User: The target is a DUF4156 domain-containing protein from a Burkholderiaceae bacterium: MKKPTKLLLGLMCATPLVASAVTHYTVAHTRIHGQDVIIFPVSGKMKAVPSSDKEALVRGLTRCANSAGLSGRAVIAWPNHNGTVGAYGPKKVIPHFETINMNWVTQRVNKKLACD

The starting design is an antibody Fv: VH: DVQLQESGPSLVKPSQTLSLTCSVTGDSDTNDDWSWIRKFPGNRLEYMGYVIMNIFKVYNPSLKSRISITRDTSKNQYYLDLNSVTTEDTATYYCANDDADYWGQGTLVTVSA VL: DIVLTQSPATLSVTPGNSVSLSCRASQSIEDYLHWYQQKSHESPRLLIKYASKLASGIPSRFSGSGSGTDFTLSINSVETEDFGMYFCQQEYSQPFTFGGGTKLEIK

Co-folded model of the target and the binder:
Amino acid sequence: MKKPTKLLLGLMCATPLVASAVTHYTVAHTRIHGQDVIIFPVSGKMKAVPSSDKEALVRGLTRCANSAGLSGRAVIAWPNHNGTVGAYGPKKVIPHFETINMNWVTQRVNKKLACD
Amino acid sequence: DVQLQESGPSLVKPSQTLSLTCSVTGDSDTNDDWSWIRKFPGNRLEYMGYVIMNIFKVYNPSLKSRISITRDTSKNQYYLDLNSVTTEDTATYYCANDDADYWGQGTLVTVSA
Amino acid sequence: DIVLTQSPATLSVTPGNSVSLSCRASQSIEDYLHWYQQKSHESPRLLIKYASKLASGIPSRFSGSGSGTDFTLSINSVETEDFGMYFCQQEYSQPFTFGGGTKLEIK
Repeated sequence: MKKPTKLLLGLMCATPLVASAVTHYTVAHTRIHGQDVIIFPVSGKMKAVPSSDKEALVRGLTRCANSAGLSGRAVIAWPNHNGTVGAYGPKKVIPHFETINMNWVTQRVNKKLACD
Repeated sequence: DVQLQESGPSLVKPSQTLSLTCSVTGDSDTNDDWSWIRKFPGNRLEYMGYVIMNIFKVYNPSLKSRISITRDTSKNQYYLDLNSVTTEDTATYYCANDDADYWGQGTLVTVSA
Repeated sequence: DIVLTQSPATLSVTPGNSVSLSCRASQSIEDYLHWYQQKSHESPRLLIKYASKLASGIPSRFSGSGSGTDFTLSINSVETEDFGMYFCQQEYSQPFTFGGGTKLEIK
């Protein structure tokens, strides 16, 4: 039996509100070196983004993932032109990304995350 | 298998906002990049900006606060808004996805009084 | 911003001859340099990625070389379909920038 949400029946007149567009991301939710991570595969263009902007992005993605019930911290991962993986996220996990290719990431994609 | 097509006005008056739509057909992914590039008379190309993951927006500093790139994944569209245009903004505008292998046909926009 | 300087601005060639086009960066961009062809009334077409990697579907008469600041696009035995504009573009740092282009025209 499905439980109604806390707002379901008491707010029937509010449910027709125009909903904002919901953006879906494909992610790999896994554990690396004892750390839960949500890995967001992204474009190689990310390499050129300043570190401060990468930090802000990862913080926002972490908040979105945690709000959706996925534990851990976000990592953005991108293909370098030489087949290695660039990554930005918790320092504890970054060395792992120096040892893999993007196939490792794509094979572990297992969630679709909705963010506002 | 992805196709892009630009649409919008071909003539805009100075000081107005230039608004263009890029319509995407075929399979697309929110994790993809979406770019706007323009070609001026005289064959000079400018990379205007792009959106990564529908969240992170990177704009050419030459366009500063005049540019906005947004995406609506529910409509398979993304948009360019360029405020306060002048005749120097006359160009052919292209949208492209993050593969760089998929380009729209381009749309000529003339800014003239 | 990283400035890309292309030379020559115009190159006239008889079909069947070979040519080289130059792109020089104002600072090292490693091998983050792409080459595009643009013919009249067409969208840009990717020829070379990362200085030397031939793009899918591009004839092998095209090749690229260089790293750091000096880059070359070579076309062996130019064909009539090769006439048009050629642009280099850097993807090393933002904002991404293009060179001023080289026009390849029939002699």

How does it sit?

Expert: Every structure and effect here is computed, and none rests on a binding measurement. Numbering runs sequentially along each chain.

Heavy CDR-H1 lies along the target's T23–Y25 strand and reaches P41 and S43. In CDR-H2, heavy M53 nestles among target Y25, F40, V42 and L61, while heavy F56 meets target V49 and D53. Both chains surround target K45, and the light chain also covers target K47, A48 and H81.

User: Heavy D33 hydrogen-bonds to target S43 and forms a salt bridge with K45. Light Y50 rests against target H81, and light S93 grazes A48. Would heavy D33T with light Y50R and S93A hurt the binder's grip?

Expert: Yes, it is predicted to weaken binding. No reliable pose emerges, so the new contacts are unknown. Losing the charge that pairs with target K45 may matter, but no substitution is isolated.

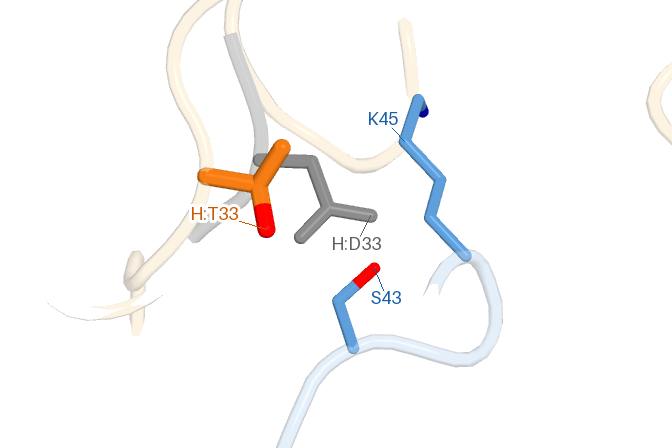
Heavy D33T beside target S43 and K45, with the old side chain gray, the new one orange and target residues blue. Here and below, any dashes link polar atoms that lie close in one sampled model; some don't hold up in repeat predictions, and the text doesn't count them.

User: Heavy N31 hydrogen-bonds to the backbone of target P41, and heavy I52 touches target K45 and M46. Does combining heavy N31E, D33Y and I52L strengthen binding?

Expert: No, predicted binding gets weaker, again without a trustworthy pose. Both designs remove heavy D33, which suggests its small acidic side chain suits target S43 and K45, though the accompanying substitutions could be responsible.

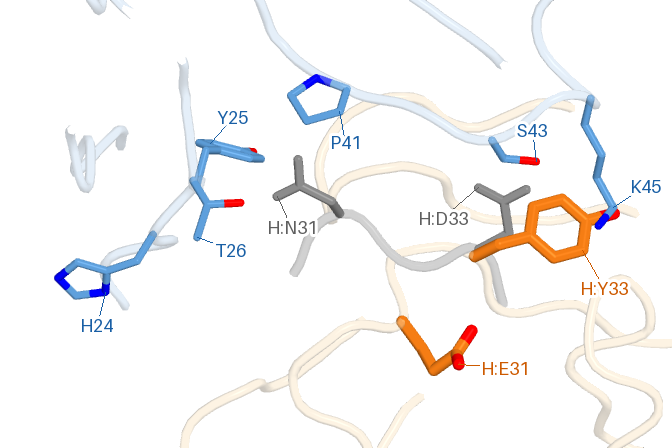
Heavy N31E and D33Y, laid onto the earlier pose, near target Y25, P41, S43 and K45.

User: Heavy M53 touches target Y25, F40, V42 and L61. After heavy M53L, does the binder bind more or less avidly?

Expert: Apparently neither; predicted binding looks unchanged. Leucine keeps the backbone hydrogen bond to target Y25 and contact with Y25 and V42, but loses F40 and L61. A shorter hydrophobic side chain seems adequate, and the starting design remains the current lead.

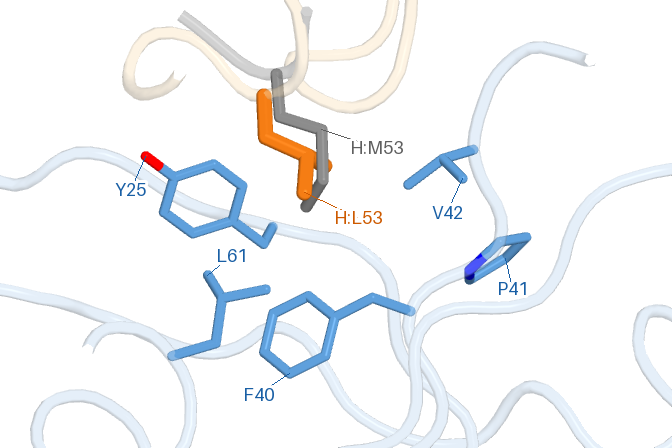
Heavy M53L among target Y25, F40, V42 and L61.

User: Heavy T30 touches target T23 and hydrogen-bonds to the H24 backbone. Heavy I55 only brushes target Y25 and L57. Say whether heavy T30D with I55V raises binding.

Expert: It does, by a large predicted margin, and this design becomes the current lead. The pose shifts. Heavy D30 keeps the old contacts, adds target Y25 and pairs backbone to backbone with H24, while heavy V55 settles against target L57. Heavy D29 gains a hydrogen bond to target T26, and heavy M53 and F56 reach target M46, although light Q94 and F96 loosen their hold on A48. A closer fit along the target strand may explain the gain, but neither substitution can take sole credit.

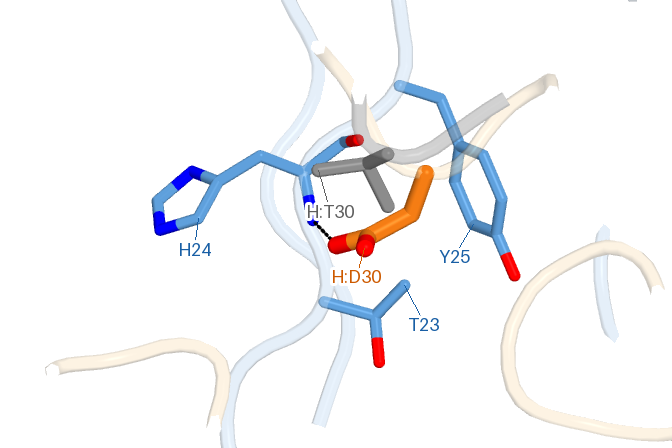
Heavy T30D beside target T23, H24 and Y25.

User: Heavy F56 now touches target M46, V49, D53 and L57, heavy K57 has no lasting contact, and light D31 hydrogen-bonds to target H81. Would heavy F56Y and K57I with light D31Y hurt the grip?

Expert: No, it is predicted to improve it, making this the current lead. Heavy Y56 gives up target M46 and L57 but keeps V49 and hydrogen-bonds to D53. Heavy I57 meets target T15, and light Y31 lies against H81 without the old hydrogen bond. Light E91 also comes against target K45. A hydroxyl suits the acidic target D53, though its share of the gain is unknown.

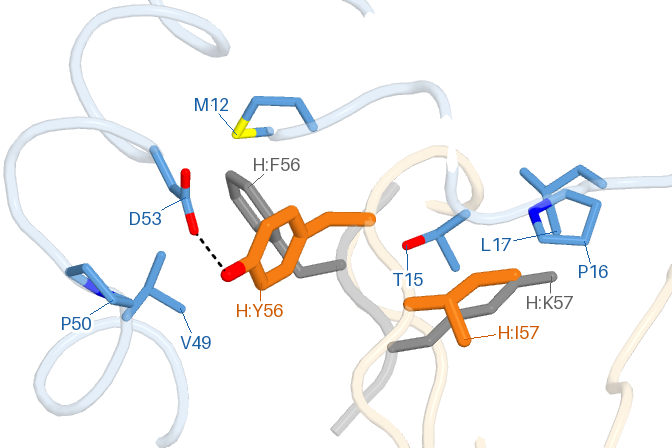
Heavy F56Y and K57I near target T15, V49, P50 and D53.

User: Light Q94 rests on target A48. Does light Q94L strengthen binding?

Expert: No, modelled binding stays about the same. Leucine also touches target A48, while heavy Y50 loses contact with K45. Either side chain can apparently cover the small alanine. The current lead stays.

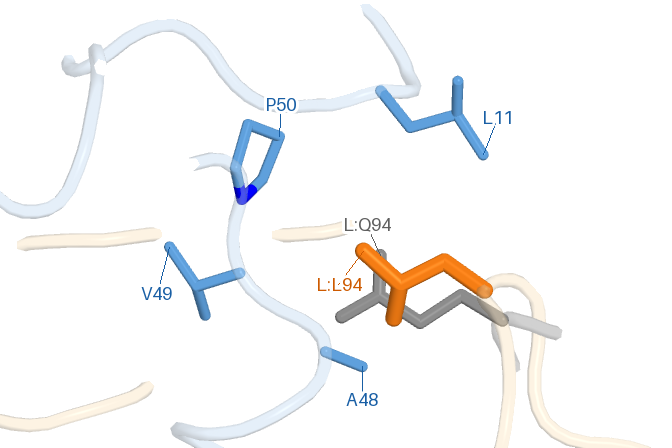
Light Q94L near target A48, V49 and P50.

User: Heavy I52 contacts target K45. After heavy I52L alone, does the binder bind more or less avidly?

Expert: Apparently neither, by prediction. Leucine adds target M46, while heavy D33 stays against target S43 but loses its hydrogen bond there. These changes may offset each other, and isoleucine is kept.

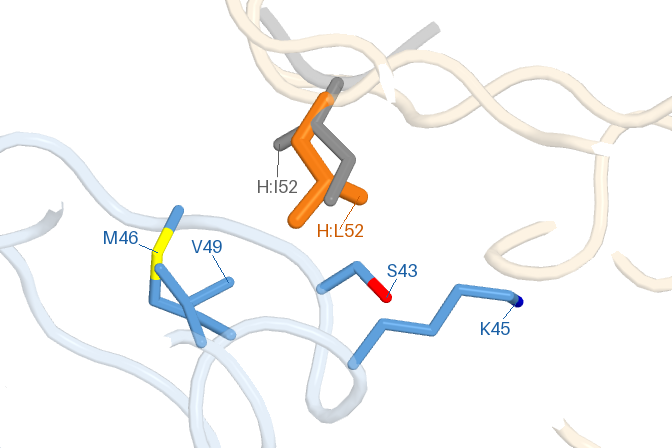
Heavy I52L beside target S43, K45, M46 and V49.

User: Heavy N54 only skims target T23. Say whether heavy N54G raises binding.

Expert: It does in the predictions, and this becomes the current lead. Glycine hardly meets target T23 either, but neighboring heavy M53 now reaches target I76, while heavy D30 loses some contact with H24. Glycine's small size and backbone freedom may let the loop seat the methionine more deeply.

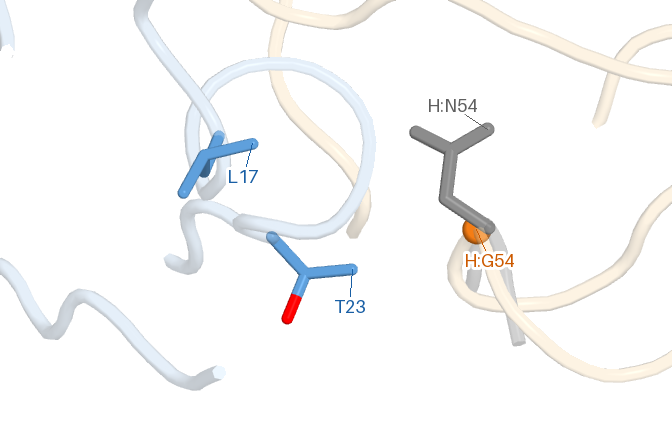
Heavy N54G near target L17 and T23.

User: Heavy S28 has no stable contact, heavy I52 touches target K45, and heavy M53 lies among target Y25, F40, V42, M46, L61 and I76. Would heavy S28F, I52L and M53L hurt the grip?

Expert: No, binding should hold steady, according to the predictions. Heavy F28 finds no partner, heavy L52 adds target M46, and heavy L53 trades target F40 and I76 for L57. Light E91 swaps its salt bridge with target K45 for a backbone hydrogen bond. The pocket seems to accept different hydrophobic arrangements, and nothing carries forward.

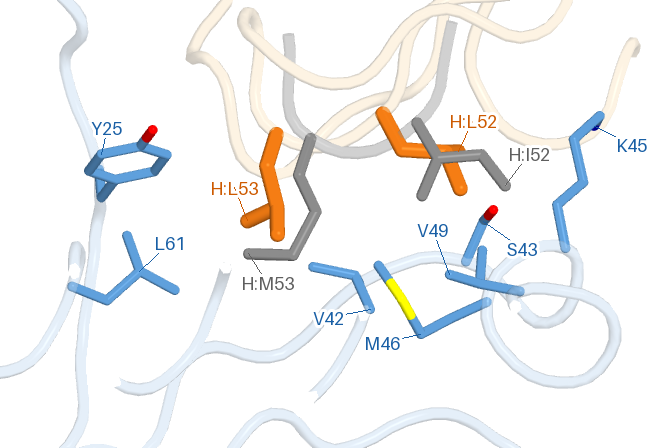
Heavy M53L and I52L near target Y25, V42, K45, M46 and L61.

User: Light Y92 grazes target K47 and A48, and light Q94 rests on A48. Does light Y92K and Q94A, together with heavy M53L in that pocket, strengthen binding?

Expert: No, computed binding stays about the same, so the current lead holds. Heavy L53 makes the same trade as before, light A94 scarcely reaches target A48, and light K92 puts a positive charge near target K47. That could be repulsive, but no net cost appears, perhaps because the lysines can move apart.

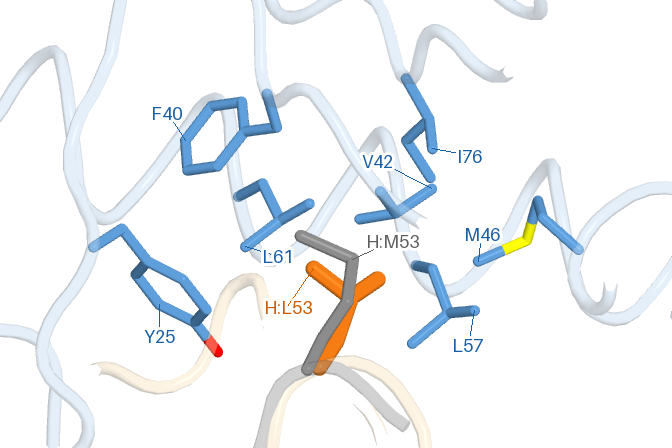
Heavy M53L among target Y25, F40, V42, M46, L57, L61 and I76.

User: Light E30 makes no persistent target contact. After light E30G, does the binder bind more or less avidly?

Expert: Apparently neither; modelled binding is level, and the substitution is not kept. Glycine makes no contact either. Light E91 loses its salt bridge with target K45, which suggests that particular pairing is dispensable.

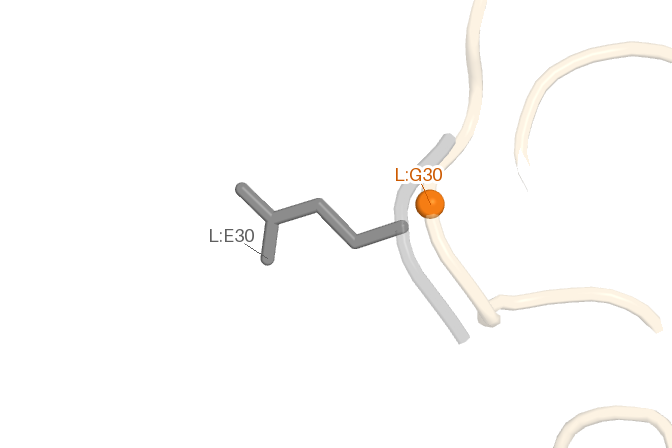
Light E30G, with no target residue close enough to be drawn.

User: Light A55 has no regular target partner, and light Q94 touches target A48. Say whether light A55L with Q94L raises binding.

Expert: It doesn't; it lowers predicted binding. Light L55 still has no partner and light L94 still touches target A48, yet the pose shifts. Heavy D29 loses target T26, and heavy D30 loses Y25 and its backbone pairing with H24, despite new hydrogen bonds nearby. Light Q94L alone is neutral in an earlier lead, so light A55L or the combination is suspect. The local contacts don't explain the shift.

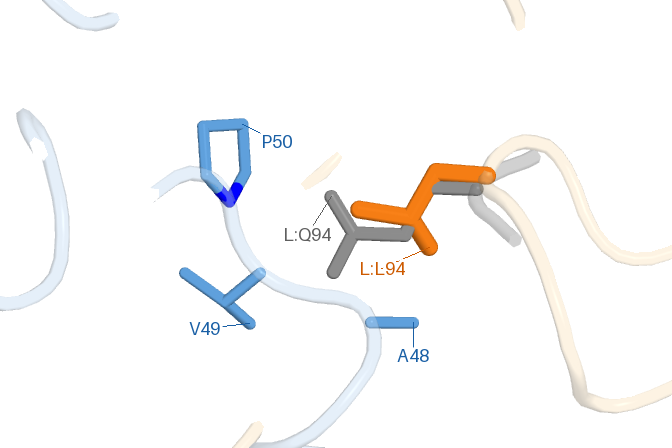
Light Q94L near target A48, V49 and P50, with the old binder laid onto the new pose.

User: Heavy G54 skims target T23, light E91 forms a salt bridge with target K45, and light F96 touches K45 and A48. Would heavy G54F with light E91Q and F96Y hurt the grip?

Expert: Yes, it is predicted to weaken binding sharply. Heavy F54 only brushes target L7 and T23, and heavy M53 loses I76. Light Q91 hardly reaches target K45, and light Y96 loses A48. Bulk at heavy 54 may undo what glycine allows, although the light substitutions could contribute.

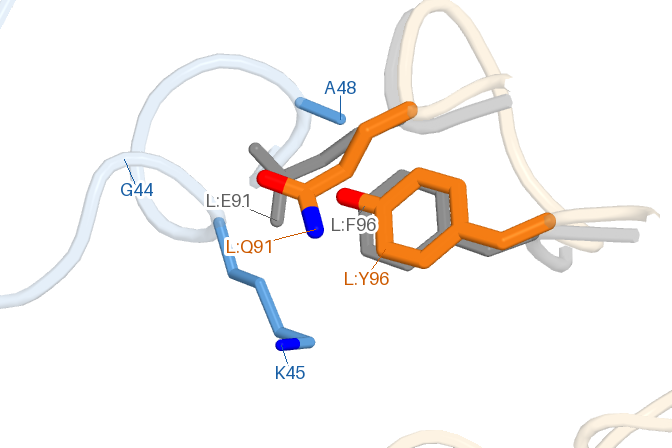
Light F96Y and E91Q near target G44, K45 and A48.

User: Heavy I52 and light E91 both contact target K45. Does heavy I52L with light E91Q strengthen binding?

Expert: No, predicted binding stays about the same, leaving the current lead in place. Heavy L52 adds target M46, light Q91 touches K45 without a salt bridge, and light Q94 hydrogen-bonds to the A48 backbone. The preceding design's drop therefore more likely involves heavy G54F or light F96Y.

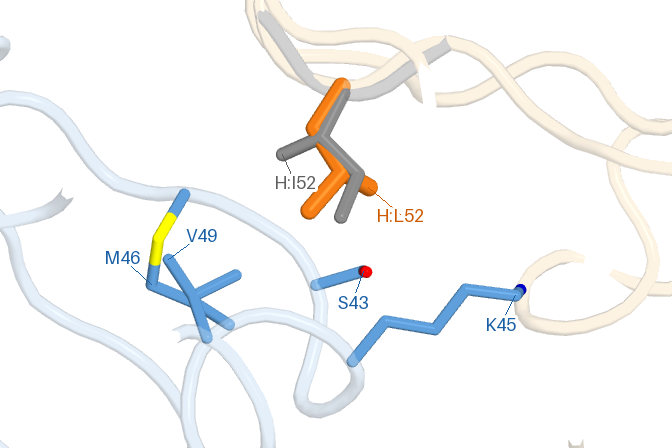
Heavy I52L beside target S43, K45, M46 and V49.

User: Heavy D29 hydrogen-bonds to target T26, heavy M53 fills the hydrophobic pocket, and heavy Y56 touches target V49 and hydrogen-bonds to D53. After heavy D29E, M53S and Y56L, does the binder bind more or less avidly?

Expert: Far less avidly, the predictions suggest. Heavy E29 loses target T26. Heavy S53 hydrogen-bonds to the target S43 backbone but keeps only V42 from the pocket, and heavy L56 keeps only V49. The pose shifts, pulling heavy D30 from its strand pairing. Serine is probably too small and polar for the pocket, but the blame cannot be divided.

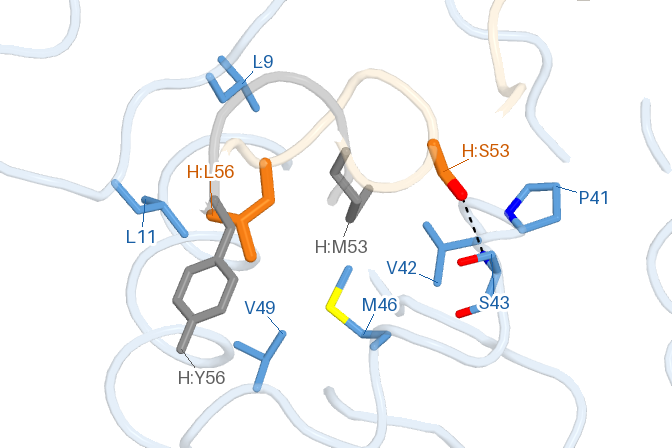
Heavy M53S and Y56L near target V42, S43, M46 and V49.

User: Light S93 has no consistent contact in the current lead. Say whether light S93T raises binding.

Expert: It doesn't; predicted binding is flat. Threonine just grazes target A48, probably too lightly to matter, so serine stays.

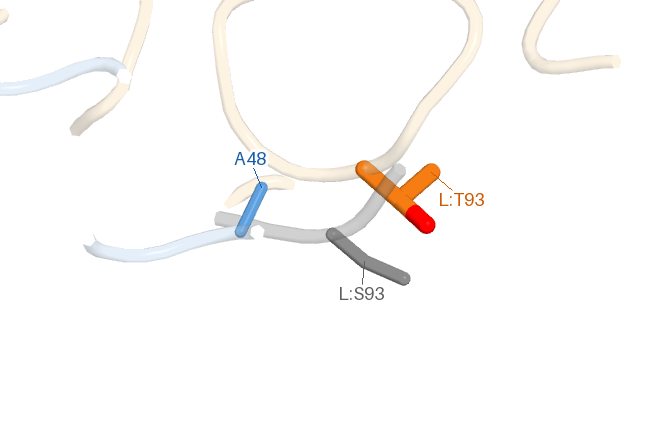
Light S93T near target A48.

User: Which design is best overall?

Expert: The one carrying heavy T30D, N54G, I55V, F56Y and K57I with light D31Y. It has a confidently modelled interface and is predicted to bind far better than the start.

Its sequence is: VH: DVQLQESGPSLVKPSQTLSLTCSVTGDSDDNDDWSWIRKFPGNRLEYMGYVIMGVYIVYNPSLKSRISITRDTSKNQYYLDLNSVTTEDTATYYCANDDADYWGQGTLVTVSA VL: DIVLTQSPATLSVTPGNSVSLSCRASQSIEYYLHWYQQKSHESPRLLIKYASKLASGIPSRFSGSGSGTDFTLSINSVETEDFGMYFCQQEYSQPFTFGGGTKLEIK

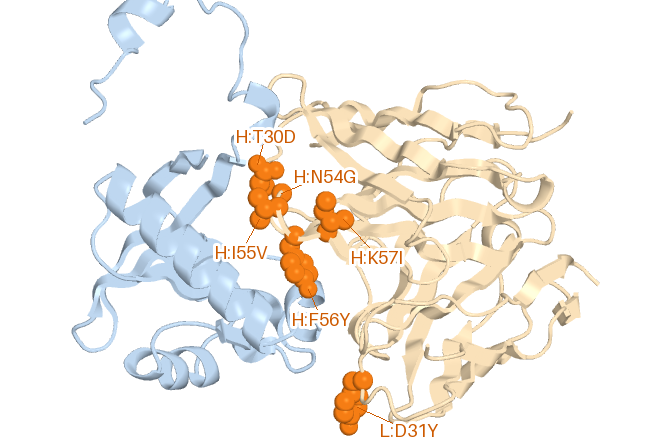
The whole final complex, with the target pale blue, the binder pale orange and side chains that differ from the start as orange spheres.

User: What does this target want from a binder?

Expert: The predictions favor heavy D29, D30 and N31 hydrogen-bonding along the target's T23–T26 strand. They favor methionine or leucine at heavy 53 for the hydrophobic pocket around target Y25, V42 and L61, with glycine at heavy 54. Tyrosine at heavy 56 suits target V49 and D53, though it is never changed alone.

Around target S43 and K45, the best design places acidic heavy D33, D98 and D99, with heavy Y50, heavy I52 and light F96 flanking the lysine. Light Y31, Y32 and Y50 cover target H81. Heavy 52 accepts leucine, and light 91 to 94 tolerate some variation.

On evidence from combined substitutions, the predictions argue against replacing heavy D33, putting a small polar residue at heavy 53, adding bulk at heavy 54 or light 55, or disturbing the backbone pairing with target H24.